Biochemist: This site on a glutathione S-transferase N-terminal domain-containing protein from Hyphomicrobiales mixes aromatic and aliphatic side chains with lysine, arginine and glutamine. How does a minibinder cover the greasy parts while satisfying their polar neighbours?

The target is: MSDTVFKPSVYLLHGCPFCMKLRLFLLEAKLIDQVDILLVKSDSDELRHVKEKLAVYLPKVGFPTVELTPGQYMAESDDIIAWFAEGAGIDIETLPTFQDFASGIFNRHLGLYRENMQLKQQTT

The 94-residue starting binder is: NNYYKQLYKKLLQEAYDKIRDLVEAYEDGDISLDDAAERVLEVLDDFFSDTKGIEVDEDIDDAAGELLFRYDYDNYSFDDLQAVADAFEAALAQ

A model of the two together, with the target as the first chain:
């Protein structure tokens, strides 16, 4: 007879870089099989239903969000990563793929948003 | 040159006043966080358009860019609005 243990539920938005950051961490840290993934698409009825569900527990619904234990929710990708890393005894600085995304592609994407603001100032 | 410095200070003050009013309206419960963020982004869009040809403070560029990035991915909080307001306040203090 196996004991039933609550698996954290991870709510993800398709195409979201904050969500991808968490997904890469879970994969590289070998924690992905310890969670249940719910991936929703932008502009979908499923997204609307998930937001309504999560709004009961969170003052601002965002993605990613994790149900850590029944009724206990945590948002913010870096907080969620820290929680899992601490629980598993993982030093995230030793995860090269995660670090390359977080400090590379993610930060370059943010940099393009900052550049976009500067481009609004261009004159011909 | 002195004309552009005076214009920039005026535009900084006008944008800051609007942003601060929106932050306070949210804190007072008069508007939602989403409404405040959307309207702050509108003020920022006008500010960057109105300051064409003028070098804008780097901290304003950084805060505005981060707010837009987080807003586009529905991953923003009140702290992001405060960061924008603080950047304008710092620029005005110089």
């Amino acid at each position: 007879m196996s004991d039933t243990v609550f698996k954290p539920s991870v709510y993800l938005l398709h195409g979201c870089p904050f969500c991808m950051k968490l997904r890469l961490f879970l994969l590289e840290a070998k924690l992905i099989d310890q969670v249940d993934i719910l991936l929703v698409k932008s502009d979908s009825d499923e997204l609307r239903h998930v937001k309504e569900k999560l709004a009961v527990y969170l003052p601002k619904v965002g993605f990613p969000t994790v149900e850590l234990t029944p009724g206990q929710y945590m948002a913010e990708s870096d907080d969620i990563i820290a929680w899992f890393a601490e629980g598993a005894g993982i030093d995230i600085e030793t995860l090269p793929t995660f670090q390359d995304f977080a400090s590379g592609i993610f930060n370059r994407h943010l940099g393009l948003y900052r550049e976009n603001m500067q481009l609004k100032q261009q004159t011909t | 040159n002195n004309y552009y410095k005076q214009l920039y200070k005026k535009l900084l003050q006008e944008a800051y006043d609007k942003i601060r009013d929106l932050v306070e309206a949210y804190e007072d419960g008069d508007i939602s966080l989403d409404d405040a963020a959307e309207r702050v982004l509108e003020v920022l869009d006008d500010f960057f358009s109105d300051t064409k040809g003028i070098e804008v403070d780097e901290d304003i560029d950084d805060a505005a860019g981060e707010l837009l990035f987080r807003y586009d991915y529905d991953n923003y909080s009140f702290d992001d609005l405060q960061a924008v307001a603080d950047a304008f306040e710092a620029a005005l203090a110089q």

Structural biologist: We can compare candidates, each against the current lead. All structures and outcomes here come from computation, with nothing measured experimentally.

Biochemist: What does Phe69→Asp do in the binder's third helix?

Structural biologist: It is predicted to be very harmful. Phe69 nestles among the target's Pro17, Phe18, Phe106, His109, Leu110 and Tyr113, and with aspartate the binder cannot be placed reliably. Burying a short, charged side chain in this largely nonpolar pocket is probably costly.

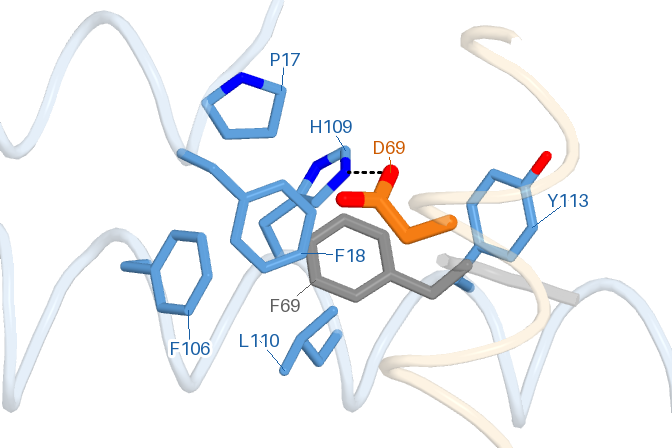
Phe69→Asp, old side chain gray and new orange, with target Pro17, Phe18, Phe106, His109, Leu110 and Tyr113 in blue. Here and below, any dashes link polar atoms that lie close in one sampled model; the description keeps to bonds found in a majority of the models.

Biochemist: And Tyr73→Ser, a turn further along?

Structural biologist: That comes out far behind in the prediction. The tyrosine lies against target Cys16, Pro17, Phe18 and His109. Serine presumably cannot cover that surface, and no dependable complex emerges.

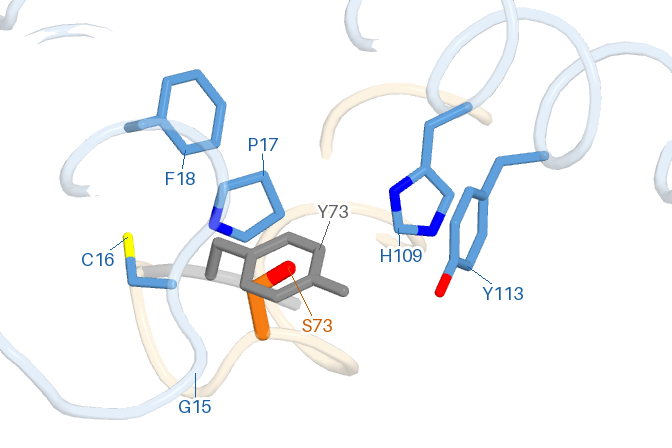
Tyr73→Ser beside target Cys16, Pro17, Phe18 and His109.

Biochemist: What about Asp45→Val in the second helix?

Structural biologist: It is expected to hurt. A salt bridge to target Lys120 becomes simple packing. Although binder Tyr73 gains contact with target Tyr113, the lost charge pairing seems to matter more.

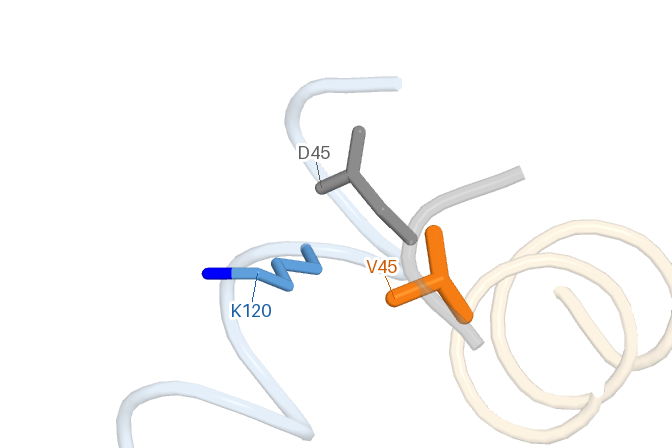
Asp45→Val beside target Lys120.

Biochemist: How does Tyr73→Glu + Asn75→Ser fare?

Structural biologist: The pair is predicted to be strongly deleterious. In the current lead, loop residue Asn75 touches target Phe18 and hydrogen-bonds to the backbone of target Phe63. This candidate has no trustworthy bound arrangement. Replacing the Tyr73 ring with a charge is a plausible cause, but the two changes are not separated here.

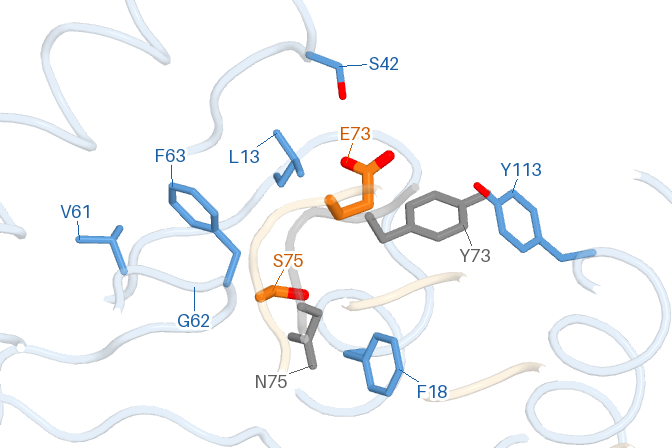
Tyr73→Glu + Asn75→Ser with target residues including Phe18, Phe63 and Tyr113.

Biochemist: And Val23→Ile in the first helix?

Structural biologist: It is predicted to be neutral. Neither side chain keeps contact with the target, and the starting design remains the current lead.

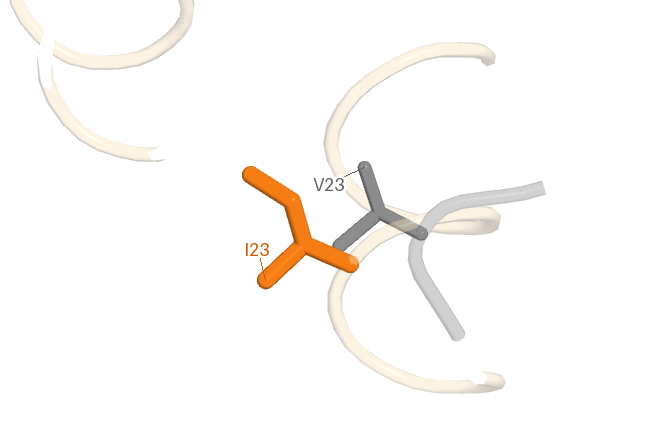
Val23→Ile, with no target residue near enough to draw.

Biochemist: What happens with Phe69→Met?

Structural biologist: It comes out ahead in the prediction and becomes the current lead. Methionine meets the same pocket residues as phenylalanine, and its flexible, nonpolar chain may fit them more comfortably. Binder Leu68, Tyr73 and Asn75 gain packing against target Asn116, Tyr113 and Phe63 respectively, while Tyr73 and Asn75 lose it against target Phe18.

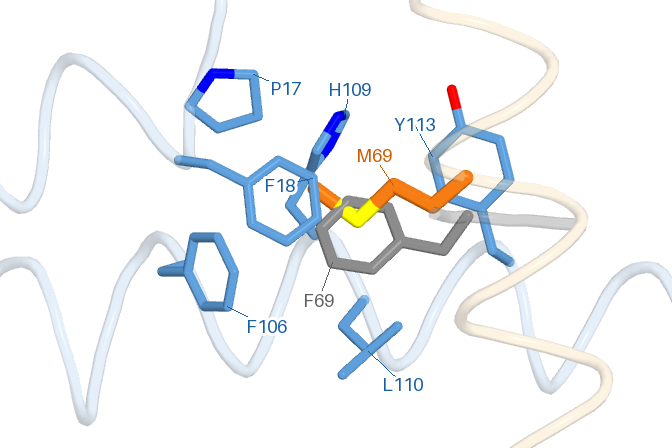
Phe69→Met among target Pro17, Phe18, Phe106, His109, Leu110 and Tyr113.

Biochemist: And Asp61→Ile, earlier in that helix?

Structural biologist: This change is predicted to be beneficial and is kept. Aspartate hydrogen-bonds to target Gln118, whereas isoleucine rests against both Gln118 and Arg114, probably using the hydrocarbon stretches of those polar side chains. Binder Asp62 loses its own packing against Arg114.

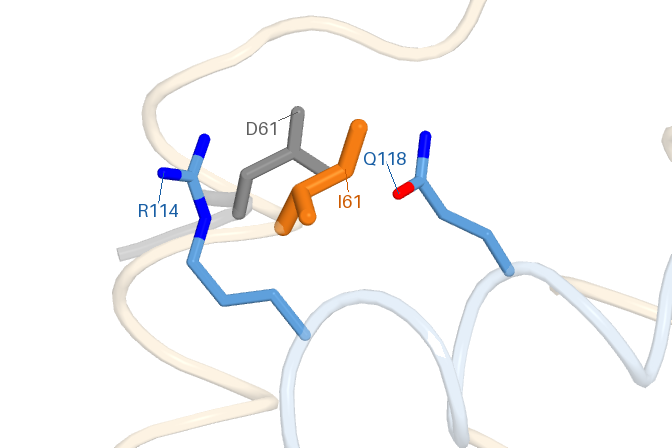
Asp61→Ile beside target Arg114 and Gln118.

Biochemist: What of Ser49→Ala + Glu66→Asp?

Structural biologist: Together they are expected to help, and both carry forward. Position 49, in the second helix, only grazes target Lys120 either way. In the current lead, Glu66 just brushes target Phe18 and Leu110 from the third helix, while Asp66 sits against Leu110 and forms a salt bridge with target Arg114. Binder Asp62 also regains its packing there. Neither change can take the credit alone.

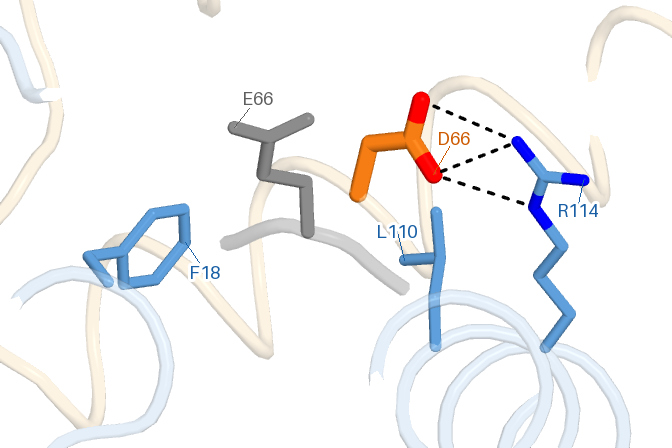
Glu66→Asp with target Phe18, Leu110 and Arg114.

Biochemist: How about Asp62→Gln + Tyr73→Gln?

Structural biologist: That candidate falls far behind in the prediction. Gln62 still touches target Arg114 but has no salt bridge, and Gln73 makes only glancing contacts, losing the tyrosine's packing and its hydrogen bond to target His109. Despite new contacts from the binder's loop, Met69 loses target Phe106, and binder Arg70 and Asp74 lose salt bridges to target Glu76 and Lys60. This suggests a wider shift of the interface.

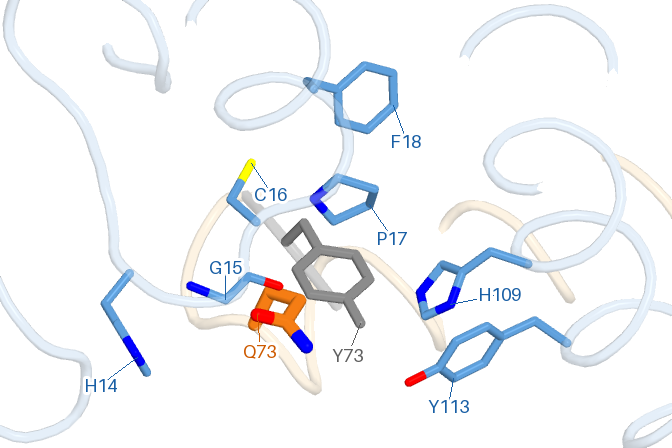
Tyr73→Gln near target Cys16, Pro17, Phe18, His109 and Tyr113.

Biochemist: And Asp66→Thr?

Structural biologist: It is predicted to be harmless, though Asp66 stays. Threonine gives up the salt bridge to target Arg114 and scarcely reaches Leu110, while binder Tyr73 gains packing against target His109. That bridge therefore looks dispensable.

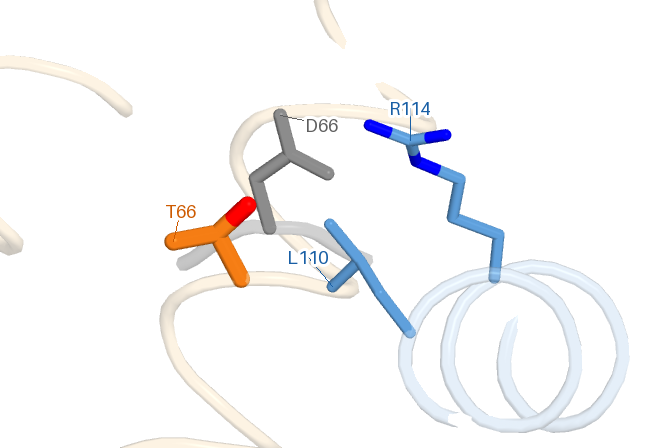
Asp66→Thr beside target Leu110 and Arg114.

Biochemist: What does Asn75→Ser do alone?

Structural biologist: It comes out level in the prediction and is not adopted. Serine preserves both the contact with target Phe18 and the hydrogen bond to the Phe63 backbone. This points to Tyr73→Glu as the trouble in the earlier pair, although the surrounding design now differs.

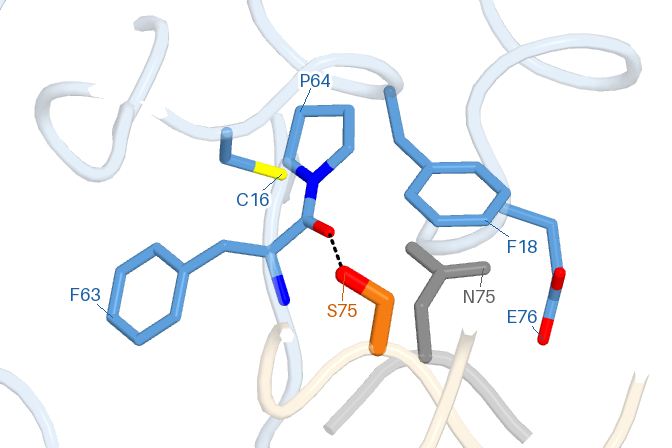
Asn75→Ser with target Cys16, Phe18, Phe63, Pro64 and Glu76.

Biochemist: And Met69→Lys?

Structural biologist: It is expected to hurt badly. Lysine loses target Pro17 but reaches the rest of the pocket, even hydrogen-bonding to His109 and the Phe106 backbone. Those bonds probably cannot repay the cost of stripping water from its charge.

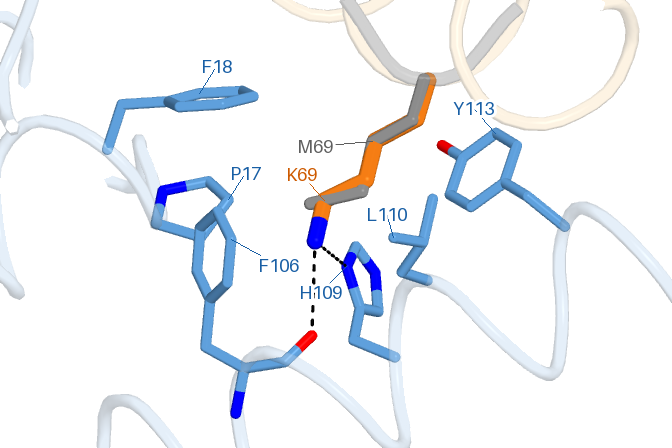
Met69→Lys among target Pro17, Phe18, Phe106, His109, Leu110 and Tyr113.

Biochemist: What about Phe48→Met in the second helix?

Structural biologist: It is predicted to be helpful and joins the current lead. Methionine keeps the ring's contacts with target Met117 and Gln121 and adds Lys120, perhaps because a flexible chain follows that helix more closely. Binder Tyr73 also picks up packing against target His109.

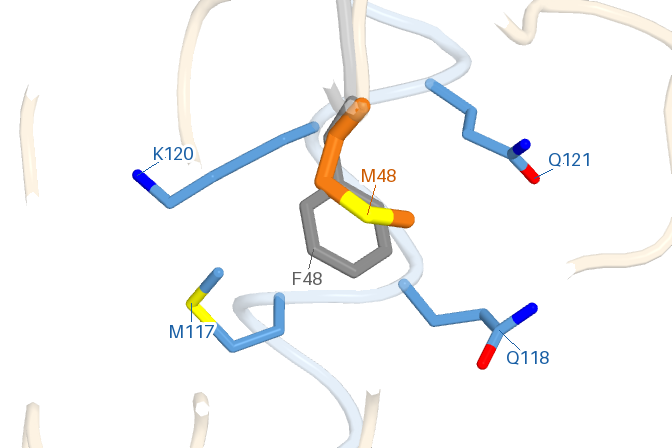
Phe48→Met beside target Met117, Gln118, Lys120 and Gln121.

Biochemist: How does Leu33→Gln + Leu68→Ile compare?

Structural biologist: The combination is predicted to be highly deleterious. Leu33, in the second helix, leans on target Lys60, which glutamine hardly reaches. In the third helix, Ile68 retains leucine's contacts with target Tyr113 and Met117, but binder Met48 loses target Lys120. Either lost packing or isoleucine's branching near the helical backbone could be responsible.

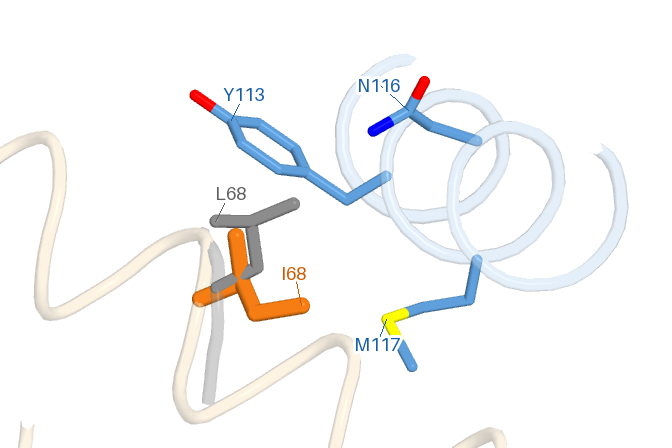
Leu68→Ile with target Tyr113, Asn116 and Met117.

Biochemist: And Asp66→Tyr?

Structural biologist: This is predicted to be neutral, so aspartate remains. Tyrosine keeps target Leu110 and trades the Arg114 salt bridge for contact with target Phe18, which binder Asn75 relinquishes. The position seems to accept quite different chemistry.

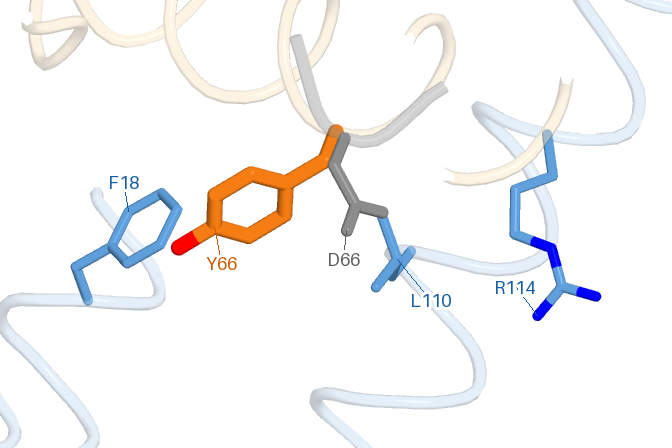
Asp66→Tyr beside target Phe18, Leu110 and Arg114.

Biochemist: What follows from Asp62→Ala + Tyr73→Ala?

Structural biologist: It comes out far behind in the prediction. Ala62 touches target Arg114 without pairing with its charge. Ala73 merely skims target Leu13, Cys16 and Pro17, losing the ring's broad packing and the hydrogen bond to target His109. Removing tyrosine could be enough, judging from the serine candidate, so Asp62's share is uncertain.

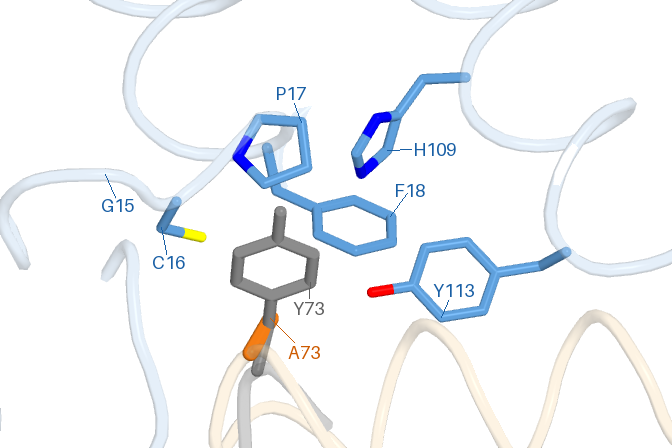
Tyr73→Ala near target Cys16, Pro17, Phe18, His109 and Tyr113.

Biochemist: And Ser77→Arg in the loop?

Structural biologist: It is predicted to be harmless but is not kept. Serine only brushes target Glu76, whereas arginine lies against it and forms a salt bridge with target Asp79. Binder Asp34 also pairs with target Lys60, while Tyr73 loses packing against target His109. The contacts do not clearly explain the lack of gain.

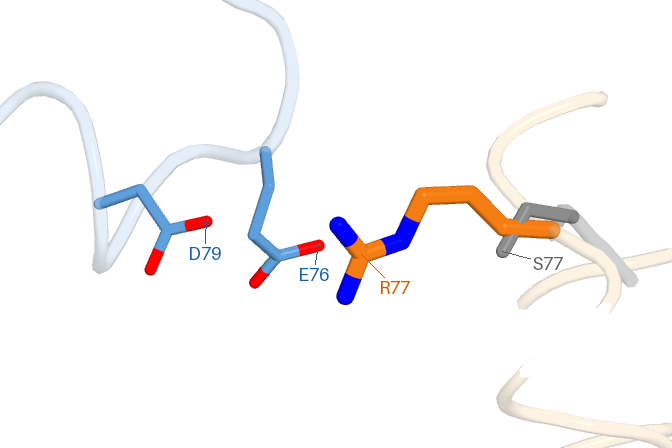
Ser77→Arg beside target Glu76 and Asp79.

Biochemist: Which design is best overall?

Structural biologist: The one carrying Phe48→Met + Ser49→Ala + Asp61→Ile + Glu66→Asp + Phe69→Met. It comes out far ahead of the start in the prediction, with a confidently modelled interface.

Its sequence is: NNYYKQLYKKLLQEAYDKIRDLVEAYEDGDISLDDAAERVLEVLDDFMADTKGIEVDEDIIDAAGDLLMRYDYDNYSFDDLQAVADAFEAALAQ

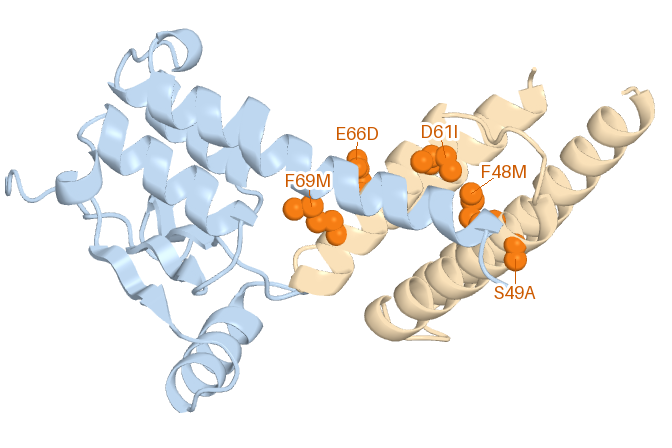
The final complex, target pale blue and binder pale orange, with side chains that differ from the start as orange spheres.

Biochemist: So what does this target want from a binder?

Structural biologist: The predictions favor an interface centred on binder positions 69 and 73. At 69 they prefer an uncharged, hydrophobic side chain, methionine over phenylalanine, in the target pocket around Phe18, Phe106 and Leu110. At 73 they favor tyrosine, covering target Cys16 through Phe18 and hydrogen-bonding to His109.

Further along the target's helix, they favor isoleucine at binder position 61 against Arg114 and Gln118, methionine at 48 against Met117, Lys120 and Gln121, and aspartate at 45 paired with Lys120. Binder Leu33, Asp62 and Leu68 are prudent to keep, though the evidence comes only from paired changes. Positions 23, 66, 75 and 77 tolerate the alternatives tried.

The predictions argue against either charge at 69, against small or polar nonaromatic replacements at 73, and against assuming that an extra salt bridge or hydrogen bond makes a better design.